# Changing a minibinder against an OmpR/PhoB-type domain

The target is an OmpR/PhoB-type domain-containing protein from Eubacteriales; domains of this family typically bind DNA.

Target sequence: MLNAVMSVLDGFENTKRVVEEKLCAKLVFEGIEIDISRRLIYRGKSEIKTTFVEFEILHLLARNPGKVFSKEQIYDIVWKEPYSGDYNIVMSHIRNLREKIEDNPSKPIYIQTVWGVGYRFNKNLSNSL

Starting binder, 63 residues: GPYDNLTDEEMRLAQAGDYFYDLYEAGELKKLRKEMAEYSKKELKIIRKFMADKAREEAAAAQ

Co-folded model of the target and the binder:
Amino acid sequence: MLNAVMSVLDGFENTKRVVEEKLCAKLVFEGIEIDISRRLIYRGKSEIKTTFVEFEILHLLARNPGKVFSKEQIYDIVWKEPYSGDYNIVMSHIRNLREKIEDNPSKPIYIQTVWGVGYRFNKNLSNSL
Amino acid sequence: GPYDNLTDEEMRLAQAGDYFYDLYEAGELKKLRKEMAEYSKKELKIIRKFMADKAREEAAAAQ
Repeated sequence: MLNAVMSVLDGFENTKRVVEEKLCAKLVFEGIEIDISRRLIYRGKSEIKTTFVEFEILHLLARNPGKVFSKEQIYDIVWKEPYSGDYNIVMSHIRNLREKIEDNPSKPIYIQTVWGVGYRFNKNLSNSL
Repeated sequence: GPYDNLTDEEMRLAQAGDYFYDLYEAGELKKLRKEMAEYSKKELKIIRKFMADKAREEAAAAQ
């Protein structure tokens, strides 16, 4: 009886621990936090609500800081199906995402255009200071 | 490439041009004018050049 009770308690604690670890998975940068497991974004104390696609784009870029992704690459990775339309839908999602997370979308510090190539998440804001 | 030798200021203004082109294409003209008013005449000349460049690139990609 005691061993069976201890086994049940051990299983509960392990399940709780796994859930807590997933809830704490975060990407943290200057002024922005991205909670991957809860799909939440914070600018300081403010929660930023995004669409599913906007979150997927932000996550793709932010987990690869400094890496440049073309419109085509972003589409192929995020939509996960053969492209059959206009890659310009990616531009619209980038614009909407910037309007939500940048203090000034015309002077972005998080999601930057690399002209003629694509988009990147800023690698290192503190080194520029 | 044609963008390999941008100064830091030009790269910053190119970011603005990218966003302003997207506002123009979305028909957000009132917002576009408000946002552009935050820039000097000299800066806007450069921004408009990048906007025109983006327009040409998008037209070429649509063919």

The site on the target spans a helix bearing M91, R95, R98 and E99, a loop from N104 to P108, and a strand leading through Q112 and T113 toward W115. All structures and effects on binding here are computed, not measured. Each design alters the running best, initially the starting binder.

## Design 1: L23→Y

L23, in the binder's first helix, only grazes target R95 and E99. How does tyrosine fare here?

Prediction: It comes out behind the start. No reliable pose emerges, so contacts cannot explain why.

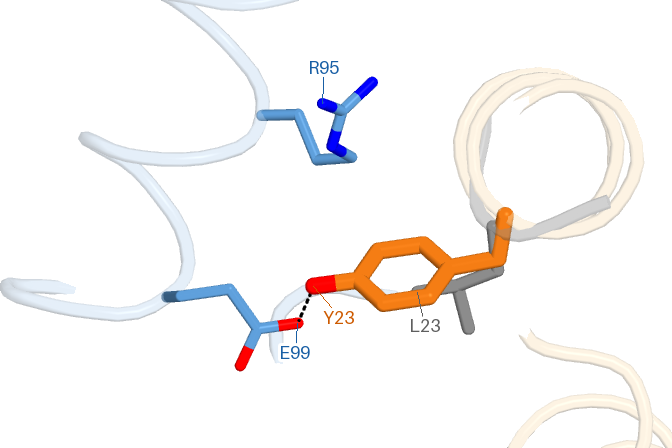
L23→Y beside target R95 and E99, with the old side chain gray, the new one orange and target residues blue. Each close-up shows one of several predicted models, with close polar atoms joined by dashes; the text counts only contacts that most of the models share.

## Design 2: A16→Y

Binder A16, in helix 1, rests against target S106, and their backbones share a hydrogen bond. What does tyrosine do?

Prediction: The design falls behind, with its placement uncertain. The ring may not fit where two backbones approach so closely.

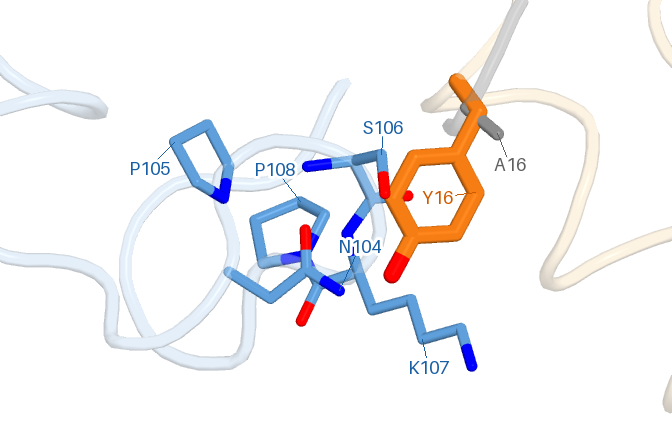
A16→Y laid onto the earlier pose, beside target N104 to P108.

## Design 3: A16→R

What if the same alanine, against target S106, becomes a flexible, positively charged arginine?

Prediction: The start stays ahead. The variant has no dependable pose; bulk is a plausible cause.

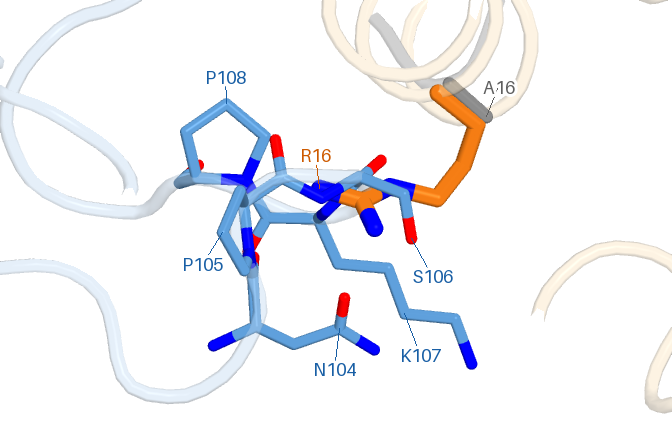
A16→R laid onto the earlier pose, near target S106 and K107.

## Design 4: E35→Y

E35, in the binder's second helix, makes only glancing contact with target N104. How does tyrosine compare?

Prediction: It comes out far ahead and becomes the running best. Y35 lies against target N104 and P105, while binder E38 gains a hydrogen bond to N104 and binder Y39 settles against target S106. Binder K54 loses contact with target M91. The broad ring probably covers loop surface that glutamate leaves open, and aromatic rings pair well with proline.

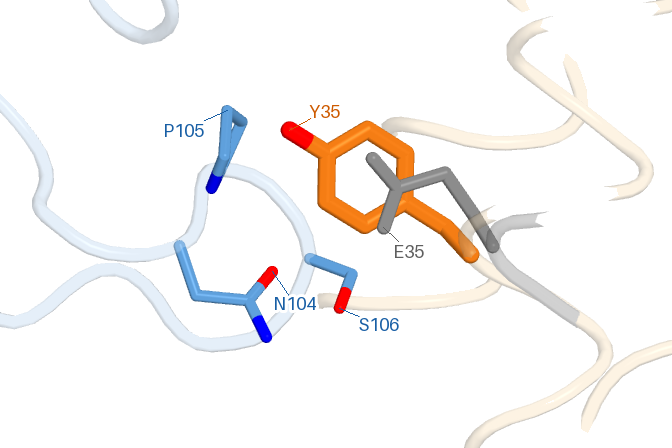
E35→Y with target N104, P105 and S106.

## Design 5: Y19→W

Binder Y19, in helix 1, touches target R95, E99, P105 and S106 and hydrogen-bonds to E99. What happens with tryptophan?

Prediction: This design trails the running best. W19 keeps those neighbours but lacks the hydrogen bond, suggesting that the hydroxyl matters. Binder Y21 gains contact with target M91, but binder F20 and Y35 lose target S106 and N104, respectively.

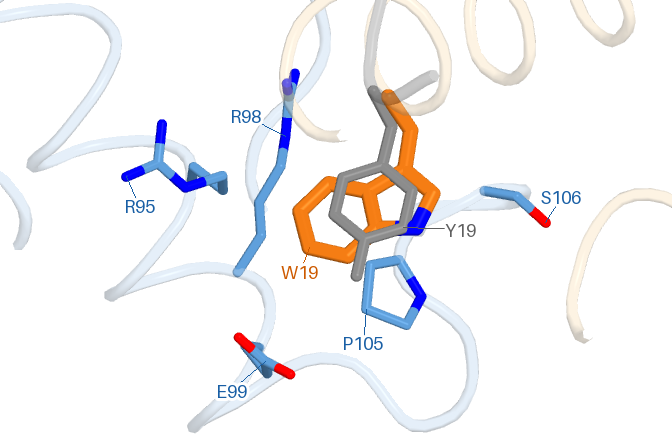
Y19→W among target R95, R98, E99, P105 and S106.

## Design 6: A16→Q

With Y35 in place, binder A16 still sits against target S106, backbone bonded to backbone. How does neutral glutamine do?

Prediction: It lands far behind, without a trustworthy pose. Since glutamine is uncharged, size seems the likelier problem.

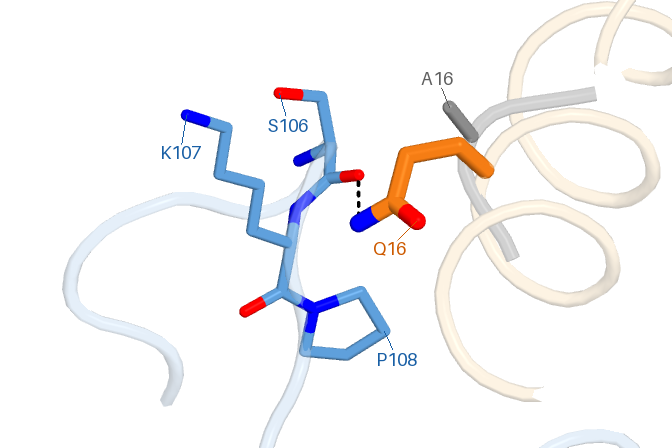
A16→Q beside target S106, K107 and P108.

## Design 7: A16→Y

Tyrosine again replaces the alanine next to target S106, now in the binder carrying Y35. What follows?

Prediction: The design finishes far behind and has no settled placement. The added loop contacts apparently cannot offset crowding here.

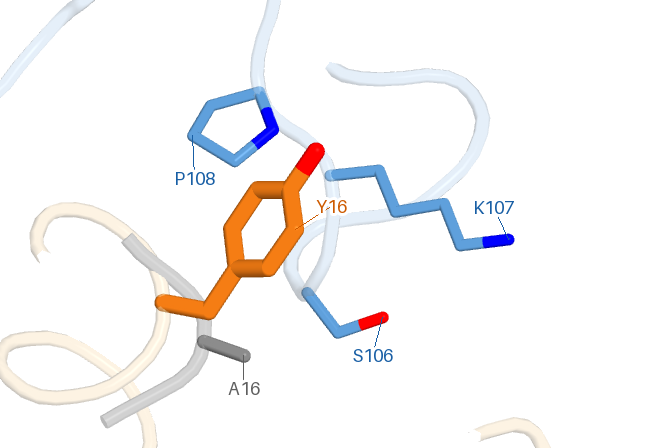
A16→Y beside target S106, K107 and P108.

## Design 8: F20→W

Binder F20, in helix 1, leans on target S106. What does the larger tryptophan bring?

Prediction: It comes out behind. W20 hydrogen-bonds to S106, but binder Y39 loses its own bond there, and binder Y35 and E38 lose their contacts with target N104. The new bond seems to cost a better network.

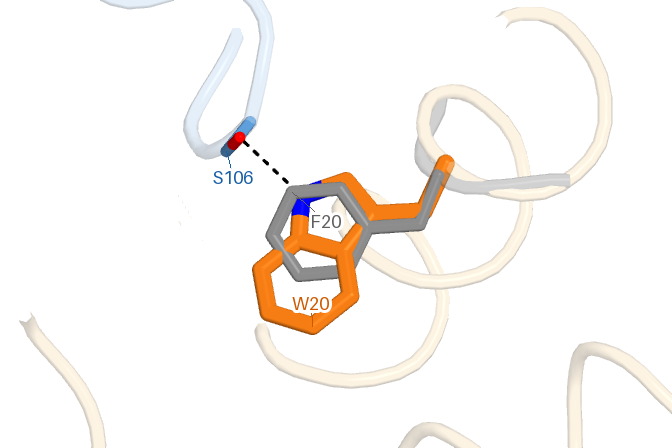
F20→W with target S106.

## Design 9: A14→F

Binder A14, in helix 1, lies against target W115. How does phenylalanine fare beside that ring?

Prediction: The running best remains far ahead. F14 still touches W115, so the contacts leave the drop unexplained; the space may suit only a small side chain.

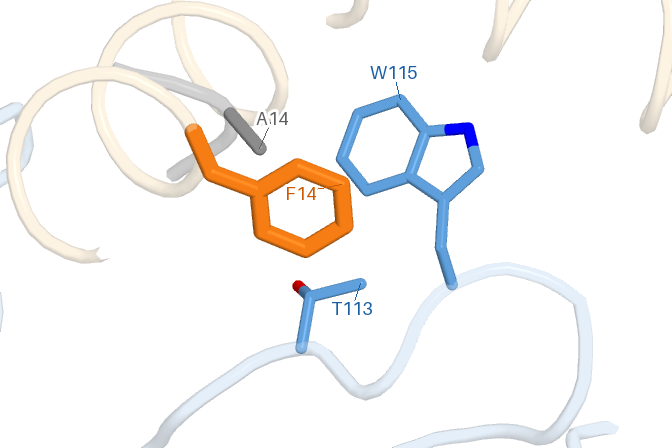
A14→F near target T113 and W115.

## Design 10: F50→K

F50, in the binder's third helix, also meets target W115. What is the effect of lysine?

Prediction: The change puts the design far behind. K50 still reaches W115, but a flexible, charged chain probably covers the indole less well than an aromatic ring.

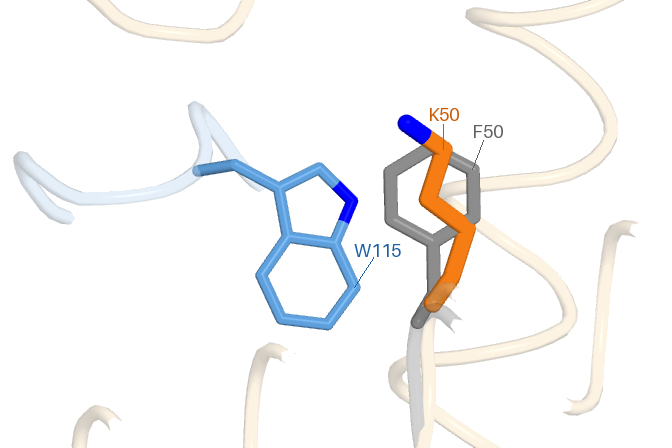
F50→K with target W115.

## Design 11: A16→E

Binder A16, the backbone partner of target S106, becomes glutamate. How does a negative charge do near target K107?

Prediction: Glutamate ends up far behind, with no reliable pose. Any attraction to K107 is presumably outweighed by lack of room.

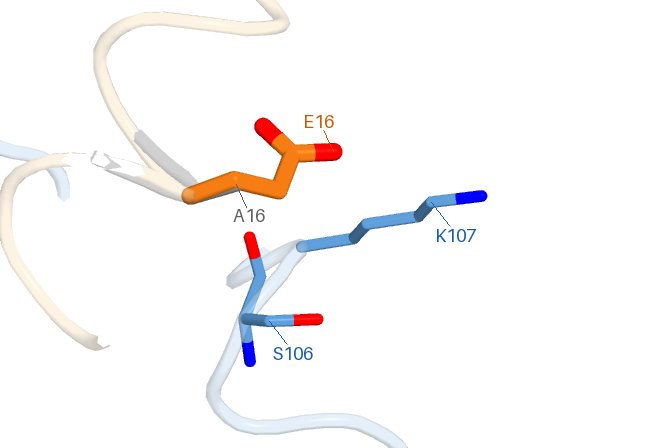
A16→E beside target S106 and K107.

## Design 12: K54→M

Binder K54, in helix 3, runs alongside target W115. What happens with uncharged methionine?

Prediction: It falls behind. M54 touches both target M91 and W115, binder D22 gains a salt bridge to target R95, and binder Y39 bonds to the target's S106 backbone. However, binder E58 loses its salt bridge with target K71 and its contact with M91, which may outweigh those gains.

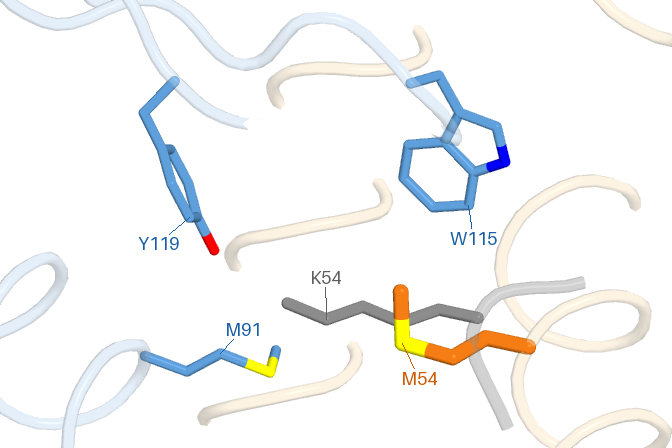
K54→M among target M91, W115 and Y119.

## Design 13: D22→S

Binder D22, in helix 1, rests against target R95 without forming a salt bridge. How does a small, neutral serine compare?

Prediction: Serine comes out ahead and is carried forward. S22 touches target M91 and R95, hydrogen-bonding to R95 through both backbone and side chain. Binder Y21 and E25 also reach M91, and binder Y39 bonds to the target's S106 backbone. The smaller residue likely lets the helix sit closer.

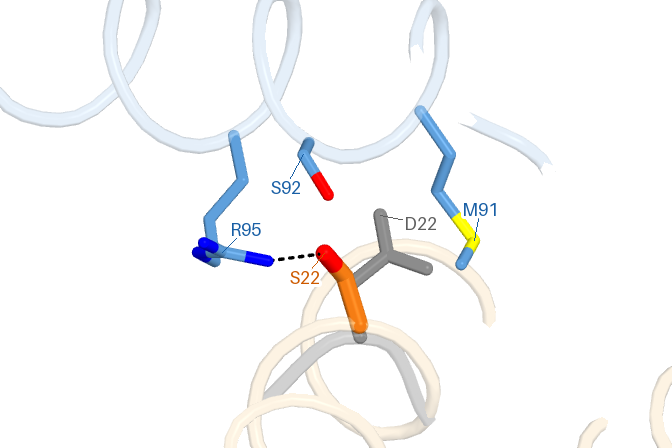
D22→S with target M91, S92 and R95.

## Design 14: E58→M

Binder E58, in helix 3, forms a salt bridge with target K71 and a hydrogen bond with target N88. What does methionine do?

Prediction: The two designs are about level, and E58 stays. M58 trades those polar links for packing against N88, suggesting that they add little or that the packing compensates.

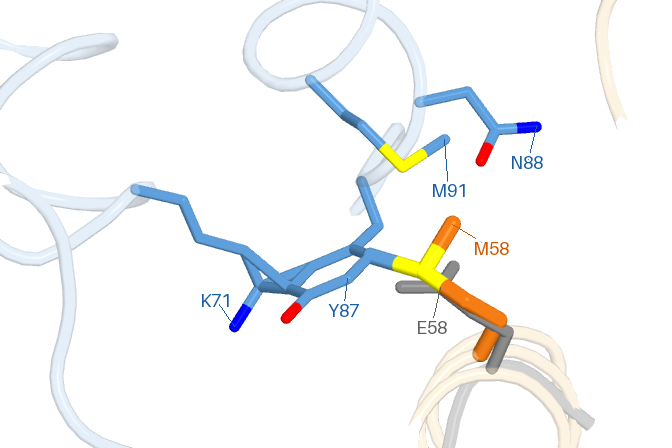
E58→M among target K71, Y87, N88 and M91.

## Design 15: M11→F

Binder M11, in helix 1, has no consistent contact with the target. How does phenylalanine fare?

Prediction: It moves ahead, giving a new running best. F11 lies against target Q112; the rigid ring probably extends the interface along the strand more steadily than methionine can.

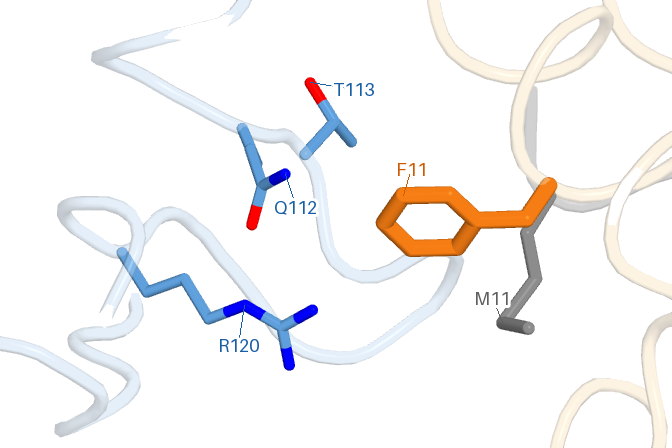
M11→F near target Q112, T113 and R120.

## Design 16: Y3→F

Y3, in the binder's opening loop, touches target W115 and G116. What follows from removing its hydroxyl?

Prediction: The result is roughly a tie, so Y3 remains. F3 keeps W115 but not G116; binder D53 gains a hydrogen bond to W115 as binder D18 loses contact with it. The hydroxyl appears dispensable.

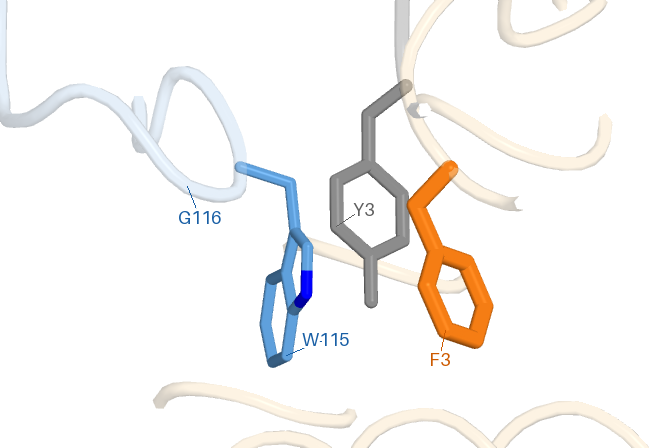
Y3→F with target W115 and G116.

## Design 17: L23→F

Binder L23, in helix 1, now rests against target R95. What happens with phenylalanine?

Prediction: The design drops far behind. F23 still touches R95, but binder S22 loses a hydrogen bond to it, binder K31 loses its salt bridge with target E99, and binder E25 shifts from target M91 to N88. A ring here may displace its neighbours, which would also fit the tyrosine result.

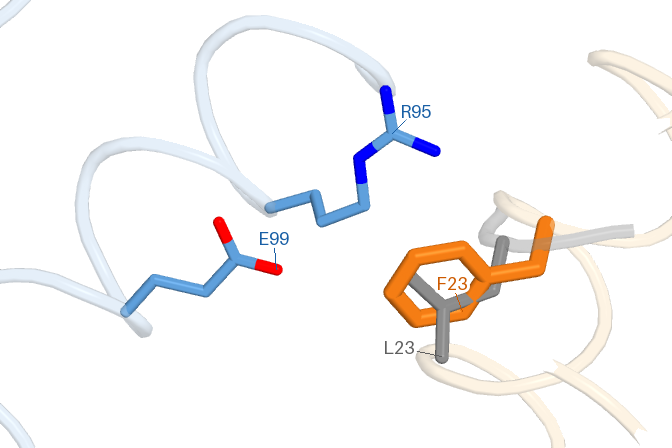
L23→F beside target R95 and E99.

## The resulting binder

The overall best combines E35→Y, D22→S and M11→F. It comes out far ahead of the start in the prediction, with a confidently modelled interface.

Final sequence: GPYDNLTDEEFRLAQAGDYFYSLYEAGELKKLRKYMAEYSKKELKIIRKFMADKAREEAAAAQ

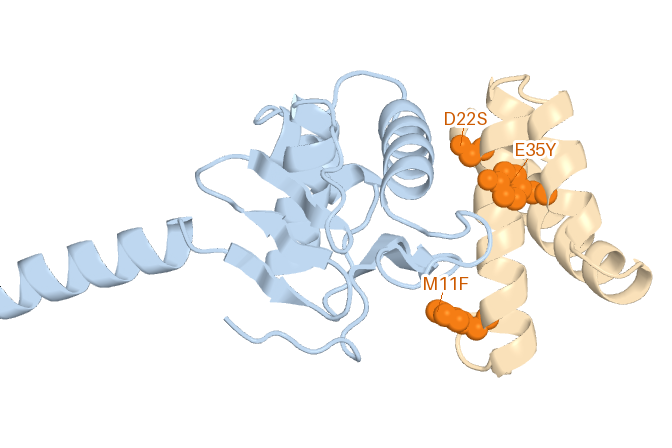
The final complex, with the target pale blue, the binder pale orange and side chains that differ from the start as orange spheres.

## What this target wants

The predictions favor a binder whose first helix spans the site. Binder Q15 and D18, neither varied here, hydrogen-bond to target T113, and D18 pairs with target R98. Tyrosine at binder position 19 bonds to target E99, while serine at 22 fits against target R95.

Aromatic residues are favored at binder position 35, over target N104 and P105, and at 11, against target Q112. Around target W115, the preferred binder arrangement is alanine at 14, phenylalanine at 50 and lysine at 54. Position 3 accepts tyrosine or phenylalanine, and 58 glutamate or methionine.

For predicted binding, keep binder position 16 small, and avoid larger rings at 19 and 20, new rings at 14 and 23, and lysine at 50. Added bulk appears to help where target surface lies uncovered and to hurt where the fit is already close.